# Mutations in an antibody Fv directed at PncC

The target was the nicotinamide-nucleotide amidohydrolase PncC from Pseudomonadota.

Target sequence: MLKRQWMLTTAESCTGGMIAAACTDLAGSSAWFERGFVTYSNEAKSDMLGVPAELIATHGAVSEPVARAMASGALQNSGAQVALSVTGIAGPSGGSPDKPVGTVWFGWATPNGVWSDMQRFDGDRAAVRAATVHHSITRLMELLSPPI

Starting Fv, with VH and VL each numbered sequentially: VH: EVQLLESGGGLVQPGGSLRLSCAASGFTFSSYDMSWVRQAPGKGLEWVSSITWSGSRTYYADSVKGRFTISRDNSKNTLYLQMNSLRAEDTAVYYCARLKSPGGLASGVMDVWGQGTTVTVSS VL: QAVLTQPASLSASPGASASLTCTLRSGIEVEYIWIYWYQQKPGSPPQYLLRYLLDSQKQQGSGVPSRFSGSKDASANAGILLISGLQSEDEADYYCMIKWASVRVFGGGTKLTVL

A model of the two together, with the target as the first chain:
């Protein structure tokens, strides 16, 4: 982040701000962390990030299209060059057969494009949320590494 | 009555320098983010630079990074663009533009534009 | 590849409608970003027309007639400026713009001629 003078923004649902908290735990984080959005409700995703309501209705809040829209929306509504998003089912309830508890979709938006993936984490609510924080940041670091 | 007036354009040789000014009136200048946008003769618009209302952050197009510096003096209601190491491709009309919302870093809306000042970079 | 692509020119008759497209490069999805539109008449600075994200989140510029509207064609990855009831004063250059990763990018502009 600092070598490129880029700023990060976050769009969090299931983690409730834990990614932003992890980022700001480091002294000097104001040099690379711009802002965080906590869009815990579907209405907040639309109101704060511009996620189309039809997208949520069609695919559900925990889905690839919504995670990509959240990352793009966070980038649009900030001064950052890089955004990450998470939307998932931390449990203990809220799962379904095709989206069980522990299902989390991720989005990343950079100057070069938008990326997404999905993880299914084991464990209780706290374990799912912690794994979500770890994966979001780890994958971001990989995306920002220059290819050799 | 909201007005932006650019000045400081002129003819300059390649490698030279100019400082553009934009005088603001009719609004609380210190509350608004500002931009420079240029237009080469017969060509389209190109965003050049933006600055936050406090001046705390600045942004540049890749084409001008390291050569141009945006700044502001809120006590004088004036926006500046220092242009160094000028090249022929910098020849354009330079517009000063206000972003619509106070503190509107996230806004892409440039709702008030000046009339422009012409910069010609020629041997 | 240019980030935003606009046709260089478009012609339409008075009273008709014109549909001006602004196509984004791959990697930026039109559905999730604001598309901004500006009008420029010869010898004048640009003027803000409108921005469009979705029908529930859009903004008309001050004094801009309601016959100017925005939409999107997701399958073409394009923003659309629709001008209905064309008048002779609508003859101008039209630019789209996006904000992405803290930079602002204009399209090349479309010259609209009203015949």
């Amino acid at each position: 982040m600092l070598k490129r003078q880029w700023m990060l923004t976050t769009a969090e649902s299931c983690t409730g701000g834990m990614i932003a908290a992890a980022c700001t735990d480091l002294a000097g984080s104001s040099a690379w962390f711009e802002r965080g959005f906590v869009t815990y409700s579907n209405e907040a995703k639309s109101d704060m990030l511009g996620v189309p309501a039809e997208l949520i209705a069609t695919h559900g809040a925990v889905s690839e299209p919504v995670a990509r829209a959240m990352a793009s929306g966070a980038l649009q509504n900030s001064g950052a060059q890089v955004a990450l998003s998470v939307t998932g089912i931390a449990g203990p309830s809220g799962g379904s057969p095709d989206k069980p508890v522990g299902t989390v979709w991720f989005g990343w938006a950079t100057p070069n494009g938008v990326w997404s993936d999905m993880q299914r984490f084991d464990g209780d609510r706290a374990a799912v949320r912690a794994a979500t924080v770890h994966h979001s940041i780890t994958r971001l670091m990989e995306l920002l590494s220059p290819p050799i | 009555e909201v007005q932006l007036l650019e000045s400081g354009g002129g003819l300059v040789q390649p490698g030279g320098s100019l400082r553009l000014s934009c005088a603001a009136s009719g609004f609380t200048f210190s509350s608004y983010d500002m931009s420079w946008v240029r237009q080469a003769p017969g060509k389209g618009l190109e965003w050049v630079s933006s600055i936050t209302w406090s001046g705390s952050r600045t942004y540049y197009a890749d084409s001008v990074k390291g050569r141009f510096t945006i700044s502001r003096d809120n006590s004088k209601n004036t926006l500046y663009l220092q242009m160094n190491s000028l090249r022929a491709e910098d020849t354009a009309v330079y517009y000063c533009a206000r972003l619509k919302s106070p503190g509107g870093l996230a806004s892409g809306v440039m709702d008030v534009w000046g009339q422009g000042t012409t910069v010609t970079v020629s041997s | 590849q240019a980030v935003l692509t606009q046709p260089a020119s478009l012609s339409a008759s008075p009273g008709a409608s014109a549909s001006l497209t602004c196509t984004l490069r791959s990697g930026i999805e039109v559905e999730y970003i604001w598309i901004y539109w500006y009008q420029q008449k010869p010898g004048s600075p640009p003027q803000y027309l409108l921005r469009y994200l979705l029908d529930s989140q859009k903004q008309q510029g001050s004094g801009v007639p309601s016959r100017f509207s925005g939409s999107k064609d997701a399958s073409a990855n394009a923003g659309i400026l629709l001008i209905s009831g064309l008048q002779s004063e609508d003859e101008a250059d039209y630019y789209c713009m996006i904000k992405w990763a803290s930079v602002r990018v204009f399209g090349g502009g479309t010259k609209l001629t009203v015949l």

Every structure and outcome below reflects a computed prediction of the interface, not a laboratory measurement.

## Step 1: VH Y59W

With VH Y59W, predicted affinity diminished relative to the starting Fv, which served as the first template. In CDR-H2, VH Y59 had only grazed target G79 and Q81. With tryptophan there, the complex could not be modelled reliably. The larger indole may have lacked room beside this target loop, and tyrosine was kept.

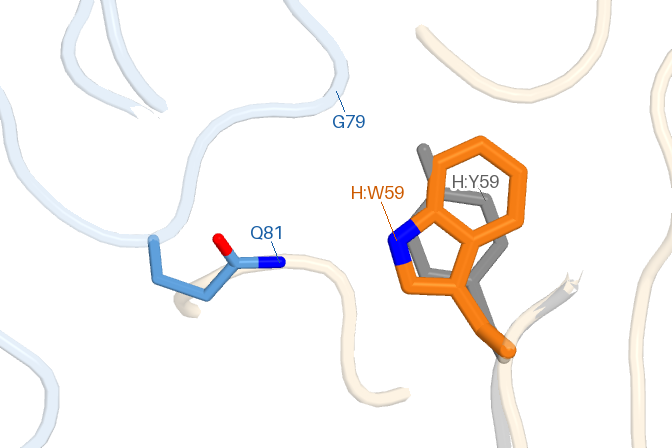
VH Y59W beside target G79 and Q81, with the old side chain in gray, the new one in orange and target residues in blue. Dashes in these pictures mark polar contacts in a single prediction; only those that persist from model to model count as bonds in the text.

## Step 2: VL I33S and W100T

VL I33S with W100T was predicted to be unfavorable for binding. VL I33 in CDR-L1 had rested against target Q76. VL W100 in CDR-L3 had covered target S72, L75, A109, P111 and V114 and hydrogen-bonded to the backbone of T110. The variant gave no dependable binding geometry. Threonine could hardly have filled the space of an indole, although the mutations were not tested separately. Neither was carried forward.

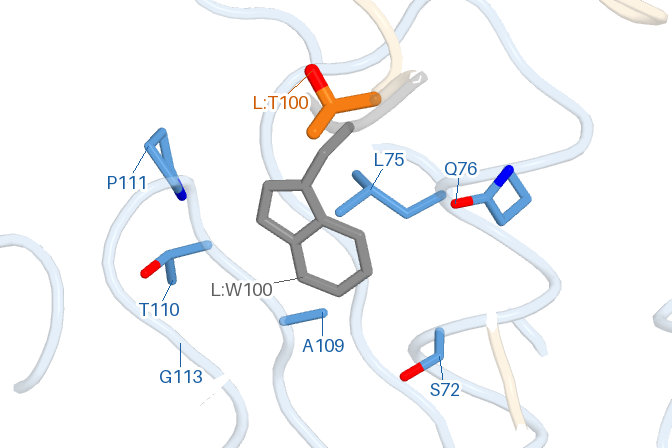
VL W100T, with the variant laid onto the template's pose, among target residues including S72, L75, A109, T110 and P111.

## Step 3: VL L54S and D55P

The CDR-L2 double mutant VL L54S and D55P was classified as affinity-enhancing in the prediction. VL L54 had lain against target P52, whereas serine hydrogen-bonded to target E54. VL D55 had made no persistent contact, and proline merely brushed E54. Packing also appeared between VH Y59 and target G79, VL Y32 and target R68, and VL L53 and target P52.

A small hydroxyl donor plausibly suited the target's carboxylate, but this step alone could not apportion the gain. The double mutant became the template.

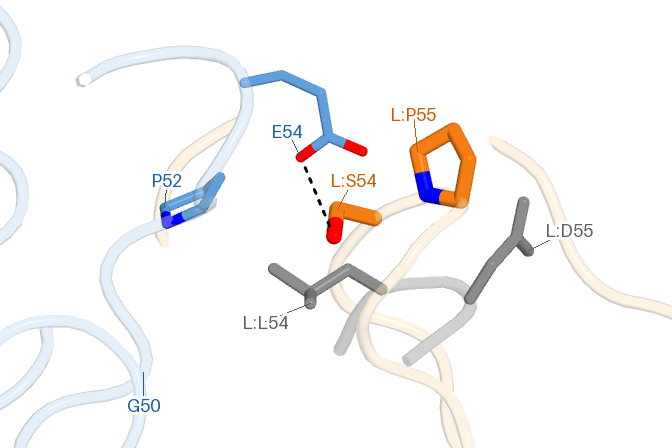
VL L54S and D55P near target G50, P52 and E54.

## Step 4: VL S56K

For the VL S56K variant, predicted affinity declined. VL S56 in CDR-L2 had hydrogen-bonded to target E54 through both backbone and side chain. Lysine, despite its complementary charge, hardly engaged E54, and the salt bridge from VH R57 to target E34 also disappeared. Well-placed hydrogen bonds seemed to be worth more here than a charge on a long, flexible chain. Serine stayed.

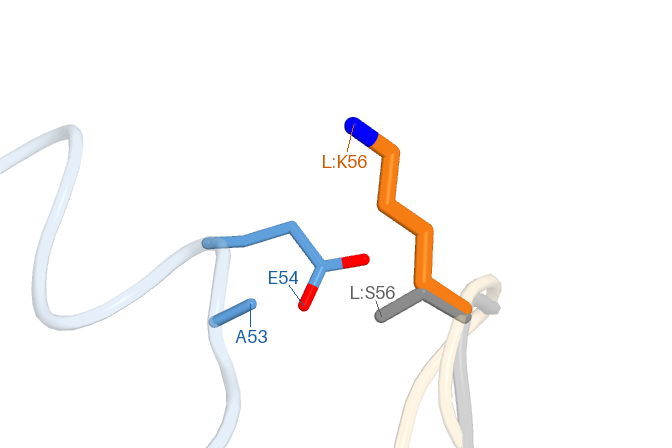
VL S56K beside target A53 and E54.

## Step 5: VL I33Q

With VL I33Q, the template's predicted affinity was retained. Isoleucine's packing against target Q76 gave way to a hydrogen bond with S72, a turn away on the same helix. VL Y32 gained a backbone hydrogen bond to target Q76, while VL K99 lost its own and VL W100 lost contact with target A109. These changes apparently balanced, and the template kept isoleucine.

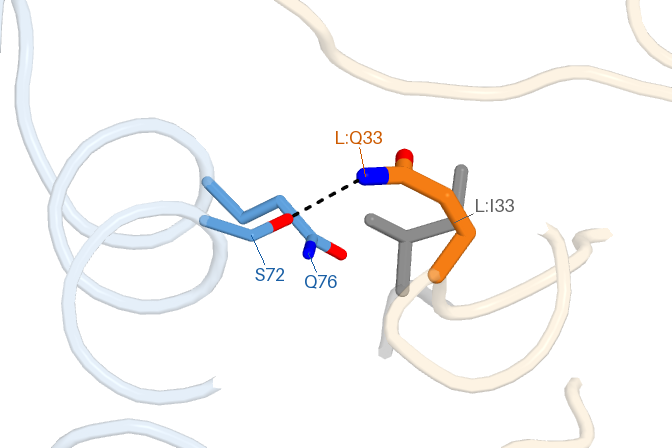
VL I33Q beside target S72 and Q76.

## Step 6: VL I33F

VL I33F was predicted to be strongly unfavorable for binding. Isoleucine had fitted against target Q76, but the phenylalanine variant could not be placed with confidence. Since flexible glutamine had been tolerated, a rigid ring was probably too bulky against this helix. The mutation was dropped.

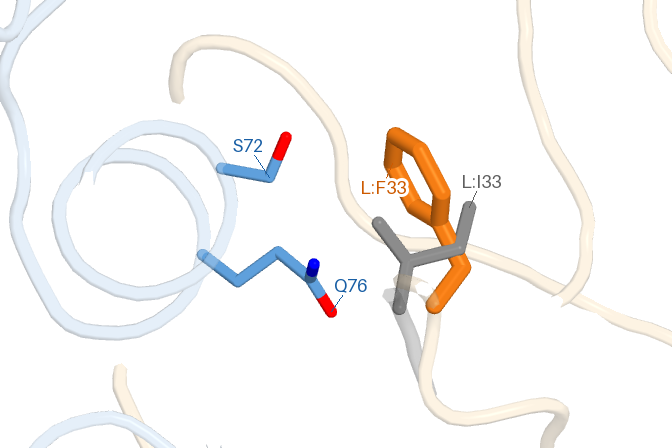
VL I33F beside target S72 and Q76.

## Step 7: VL S102T

The prediction classed VL S102T as strongly affinity-reducing. VL S102 in CDR-L3 had nestled against target G79 and Q81, hydrogen-bonding to Q81 and pairing its backbone with that of A80. Threonine yielded no reliable complex. It preserved the hydroxyl, so its extra methyl group may have crowded the target loop or altered the CDR backbone. Serine was retained.

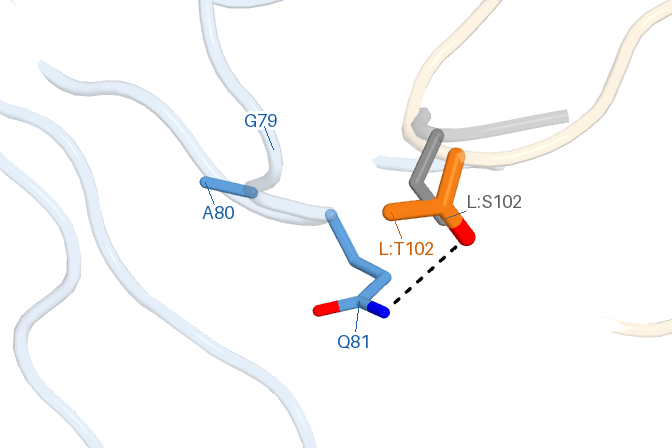
VL S102T beside target G79, A80 and Q81.

## Step 8: VL S54R

For the VL S54R variant, computed affinity fell sharply. Serine had hydrogen-bonded to target E54. Arginine could in principle have formed a salt bridge there, but no trustworthy arrangement emerged. Together with the earlier replacement of leucine, this suggested that a compact side chain mattered more than opposite charge. The template was unchanged.

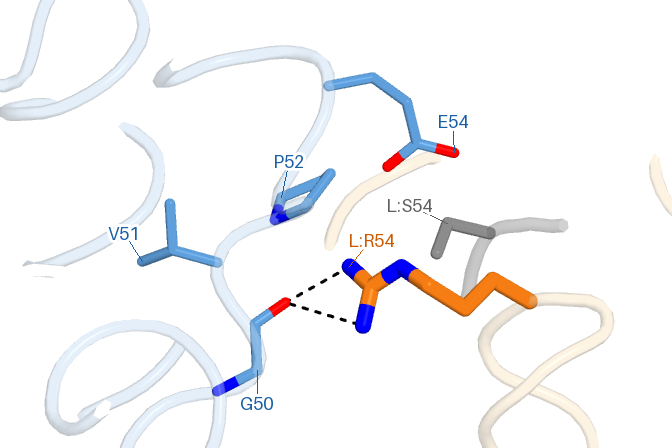
VL S54R near target G50, V51, P52 and E54.

## Step 9: VL W34N

With VL W34N, predicted affinity improved greatly over the template. VL W34 in CDR-L1 had hydrogen-bonded to target Q76 only through its backbone. Asparagine kept that bond and added another from its side chain, probably because two amides make good donor and acceptor partners.

The surroundings also shifted. VL Y32 gained a backbone hydrogen bond to target Q76, and VL S54 and P55 settled against target P52 and E54, respectively. Hydrogen bonds involving backbone atoms were lost from VL Q57 to target A53, VL K99 to target Q76, and VL S102 to target A80. Removing the indole's bulk may therefore have contributed too. W34N entered the template.

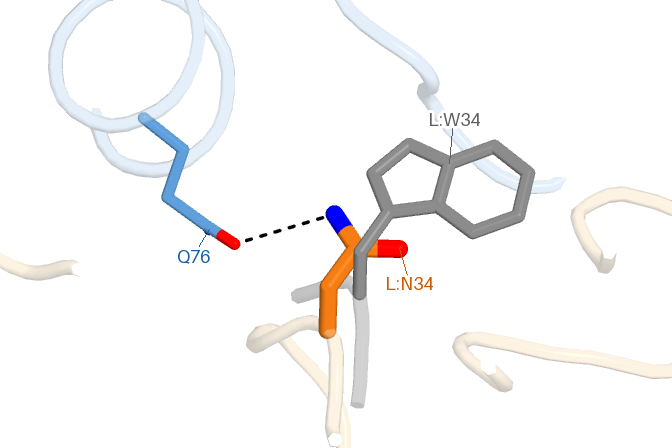
VL W34N beside target Q76.

## Step 10: VL I28L

VL I28L was predicted to be favorable for binding. Neither residue at this CDR-L1 position made lasting contact with the target, and the only change elsewhere was that VL I33 stopped packing against target Q76. The contacts did not explain the gain. Leucine was carried forward.

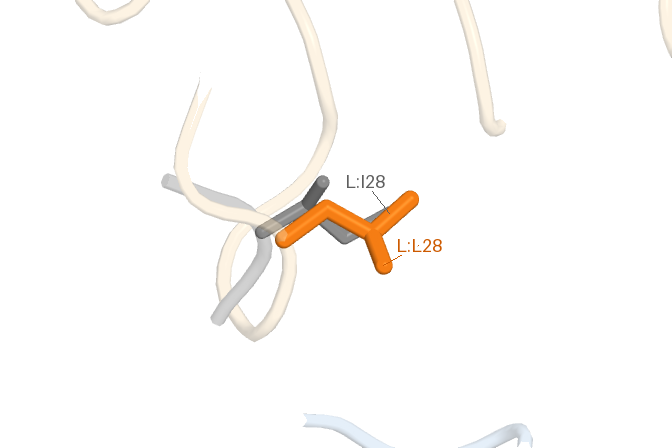
VL I28L, with no target residue close enough to be drawn.

## Step 11: VL N34S and L53H

The double mutant VL N34S and L53H was computed to be strongly affinity-reducing. Serine kept the backbone hydrogen bond to target Q76 but lost the side-chain bond, perhaps being too short. In CDR-L2, VL L53 had leaned on target P52, whereas histidine lay against G50 and hydrogen-bonded to its backbone.

Although VL I33 regained contact with target Q76, VL S54 lost its hydrogen bond to target E54. VL S56 lost its bond to the target A53 backbone and its own backbone bond to E54. Either mutation could have been responsible, and neither was kept.

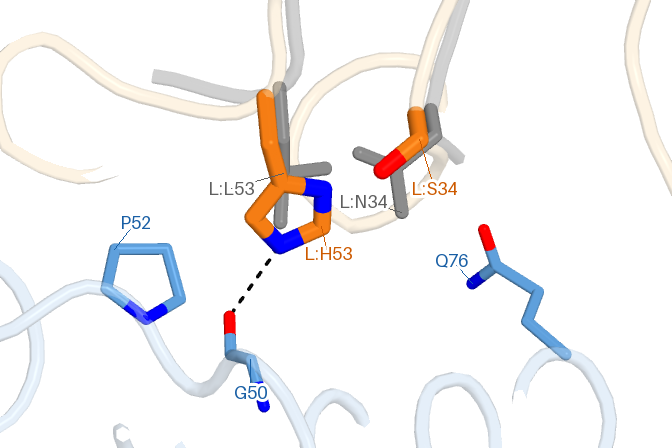
VL L53H and N34S with target G50, P52 and Q76.

## Step 12: VL P55D

For the VL P55D variant, predicted affinity held steady. Proline had rested against target E54. The restored aspartate formed a backbone hydrogen bond to E54 but brought a like charge close to it, and these effects may have cancelled. This hinted that L54S had supplied the gain in step 3, though the background had since changed. Proline remained.

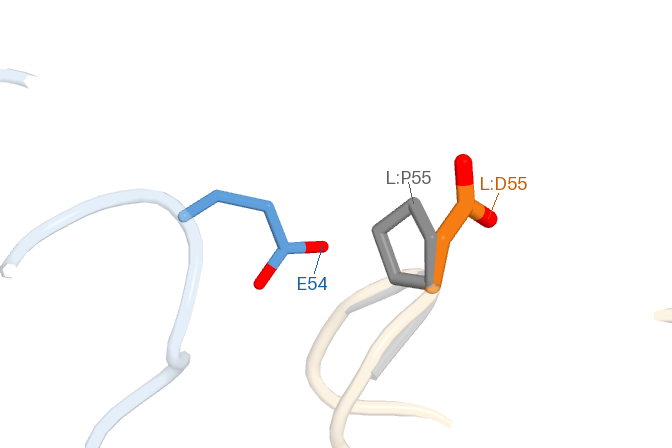
VL P55D beside target E54.

## Step 13: VL E29W and A101Q

With VL E29W and A101Q, predicted affinity diminished greatly. VL E29 in CDR-L1 had formed a salt bridge with target R68, and VL A101 in CDR-L3 had sat against target Q81 and P111. The variant's placement was uncertain. Loss of the charge pair, crowding by glutamine, or both could have accounted for the result. Both mutations were discarded.

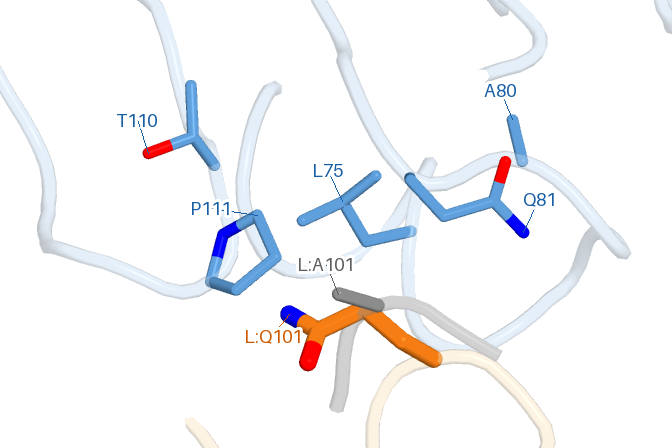
VL A101Q among target L75, A80, Q81, T110 and P111.

## Step 14: VH Y32F and A106P

VH Y32F with A106P was predicted to be neutral for binding. Neither aromatic residue at the CDR-H1 position engaged the target steadily. In CDR-H3, VH A106 had packed against target N77, which proline only skimmed. That contact seemed to contribute little, and the template stayed as it was.

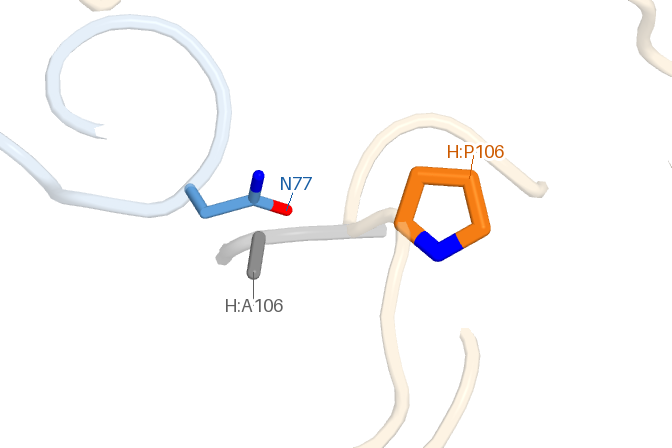
VH A106P beside target N77, with the template laid onto the variant's pose.

## Step 15: VL Y32Q and K99N

The double mutant VL Y32Q and K99N was classed as strongly affinity-reducing in the prediction. Glutamine kept tyrosine's backbone hydrogen bond to target Q76 but lost the ring's packing against R68 and A69. In CDR-L3, VL K99 had hydrogen-bonded to the backbone of target Q76 and S78, whereas the shorter asparagine only grazed Q76. VL N34 also lost its side-chain bond to Q76. Both mutations plausibly loosened the hold on this helix, in unknown proportions, and neither was adopted.

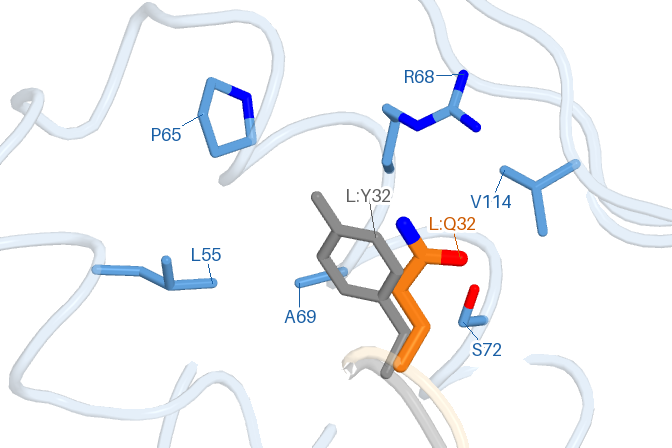
VL Y32Q among target residues including L55, R68, A69 and S72.

## The design with VL I28L, W34N, L54S and D55P

The best design was the template established in step 10. It carried these four VL mutations with an unchanged VH, had a confidently modelled interface, and was predicted to bind far better than the starting Fv.

Final sequence: VH: EVQLLESGGGLVQPGGSLRLSCAASGFTFSSYDMSWVRQAPGKGLEWVSSITWSGSRTYYADSVKGRFTISRDNSKNTLYLQMNSLRAEDTAVYYCARLKSPGGLASGVMDVWGQGTTVTVSS VL: QAVLTQPASLSASPGASASLTCTLRSGLEVEYINIYWYQQKPGSPPQYLLRYLSPSQKQQGSGVPSRFSGSKDASANAGILLISGLQSEDEADYYCMIKWASVRVFGGGTKLTVL

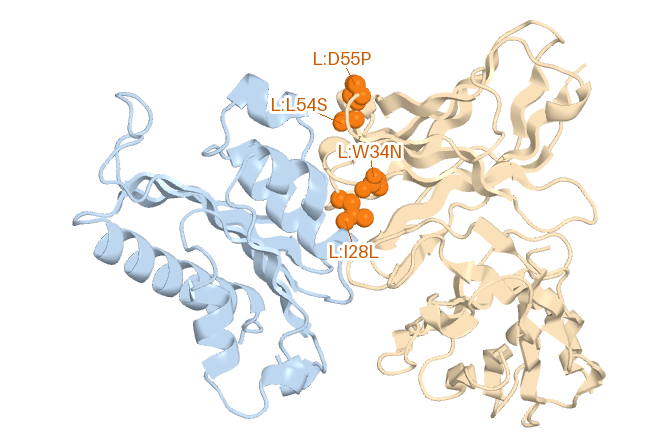
The whole final complex, with the target in pale blue, the Fv in pale orange and side chains that differ from the start as orange spheres.

## What the predictions favored against PncC

The predictions favored an interface carried mainly by VL. Along the target helix from R68 to Q76, they favored an acid at VL 29, an aromatic ring at VL 32, a short amide at VL 34 and a long hydrogen-bond donor at VL 99. Tryptophan at VL 100 spanned that helix and the segment around target P111, with a small alanine at VL 101. Of these positions, only VL 34 was tested alone.

Near target E54, the preference was for serines at VL 54 and 56, while VL 55 accepted proline or aspartate. Serine at VL 102 suited the target loop around Q81, and leucine at VL 28 helped without direct contact. VH contributed R57 against target E34 and Y59 against target G79.

The predictions argued against long basic side chains at VL 54 and 56, phenylalanine at VL 33, tryptophan at VL 34 or VH 59, and even an added methyl group at VL 102. At the polar contacts with target E54, Q76 and Q81, they generally preferred a compact hydrogen-bonding side chain to added bulk or charge.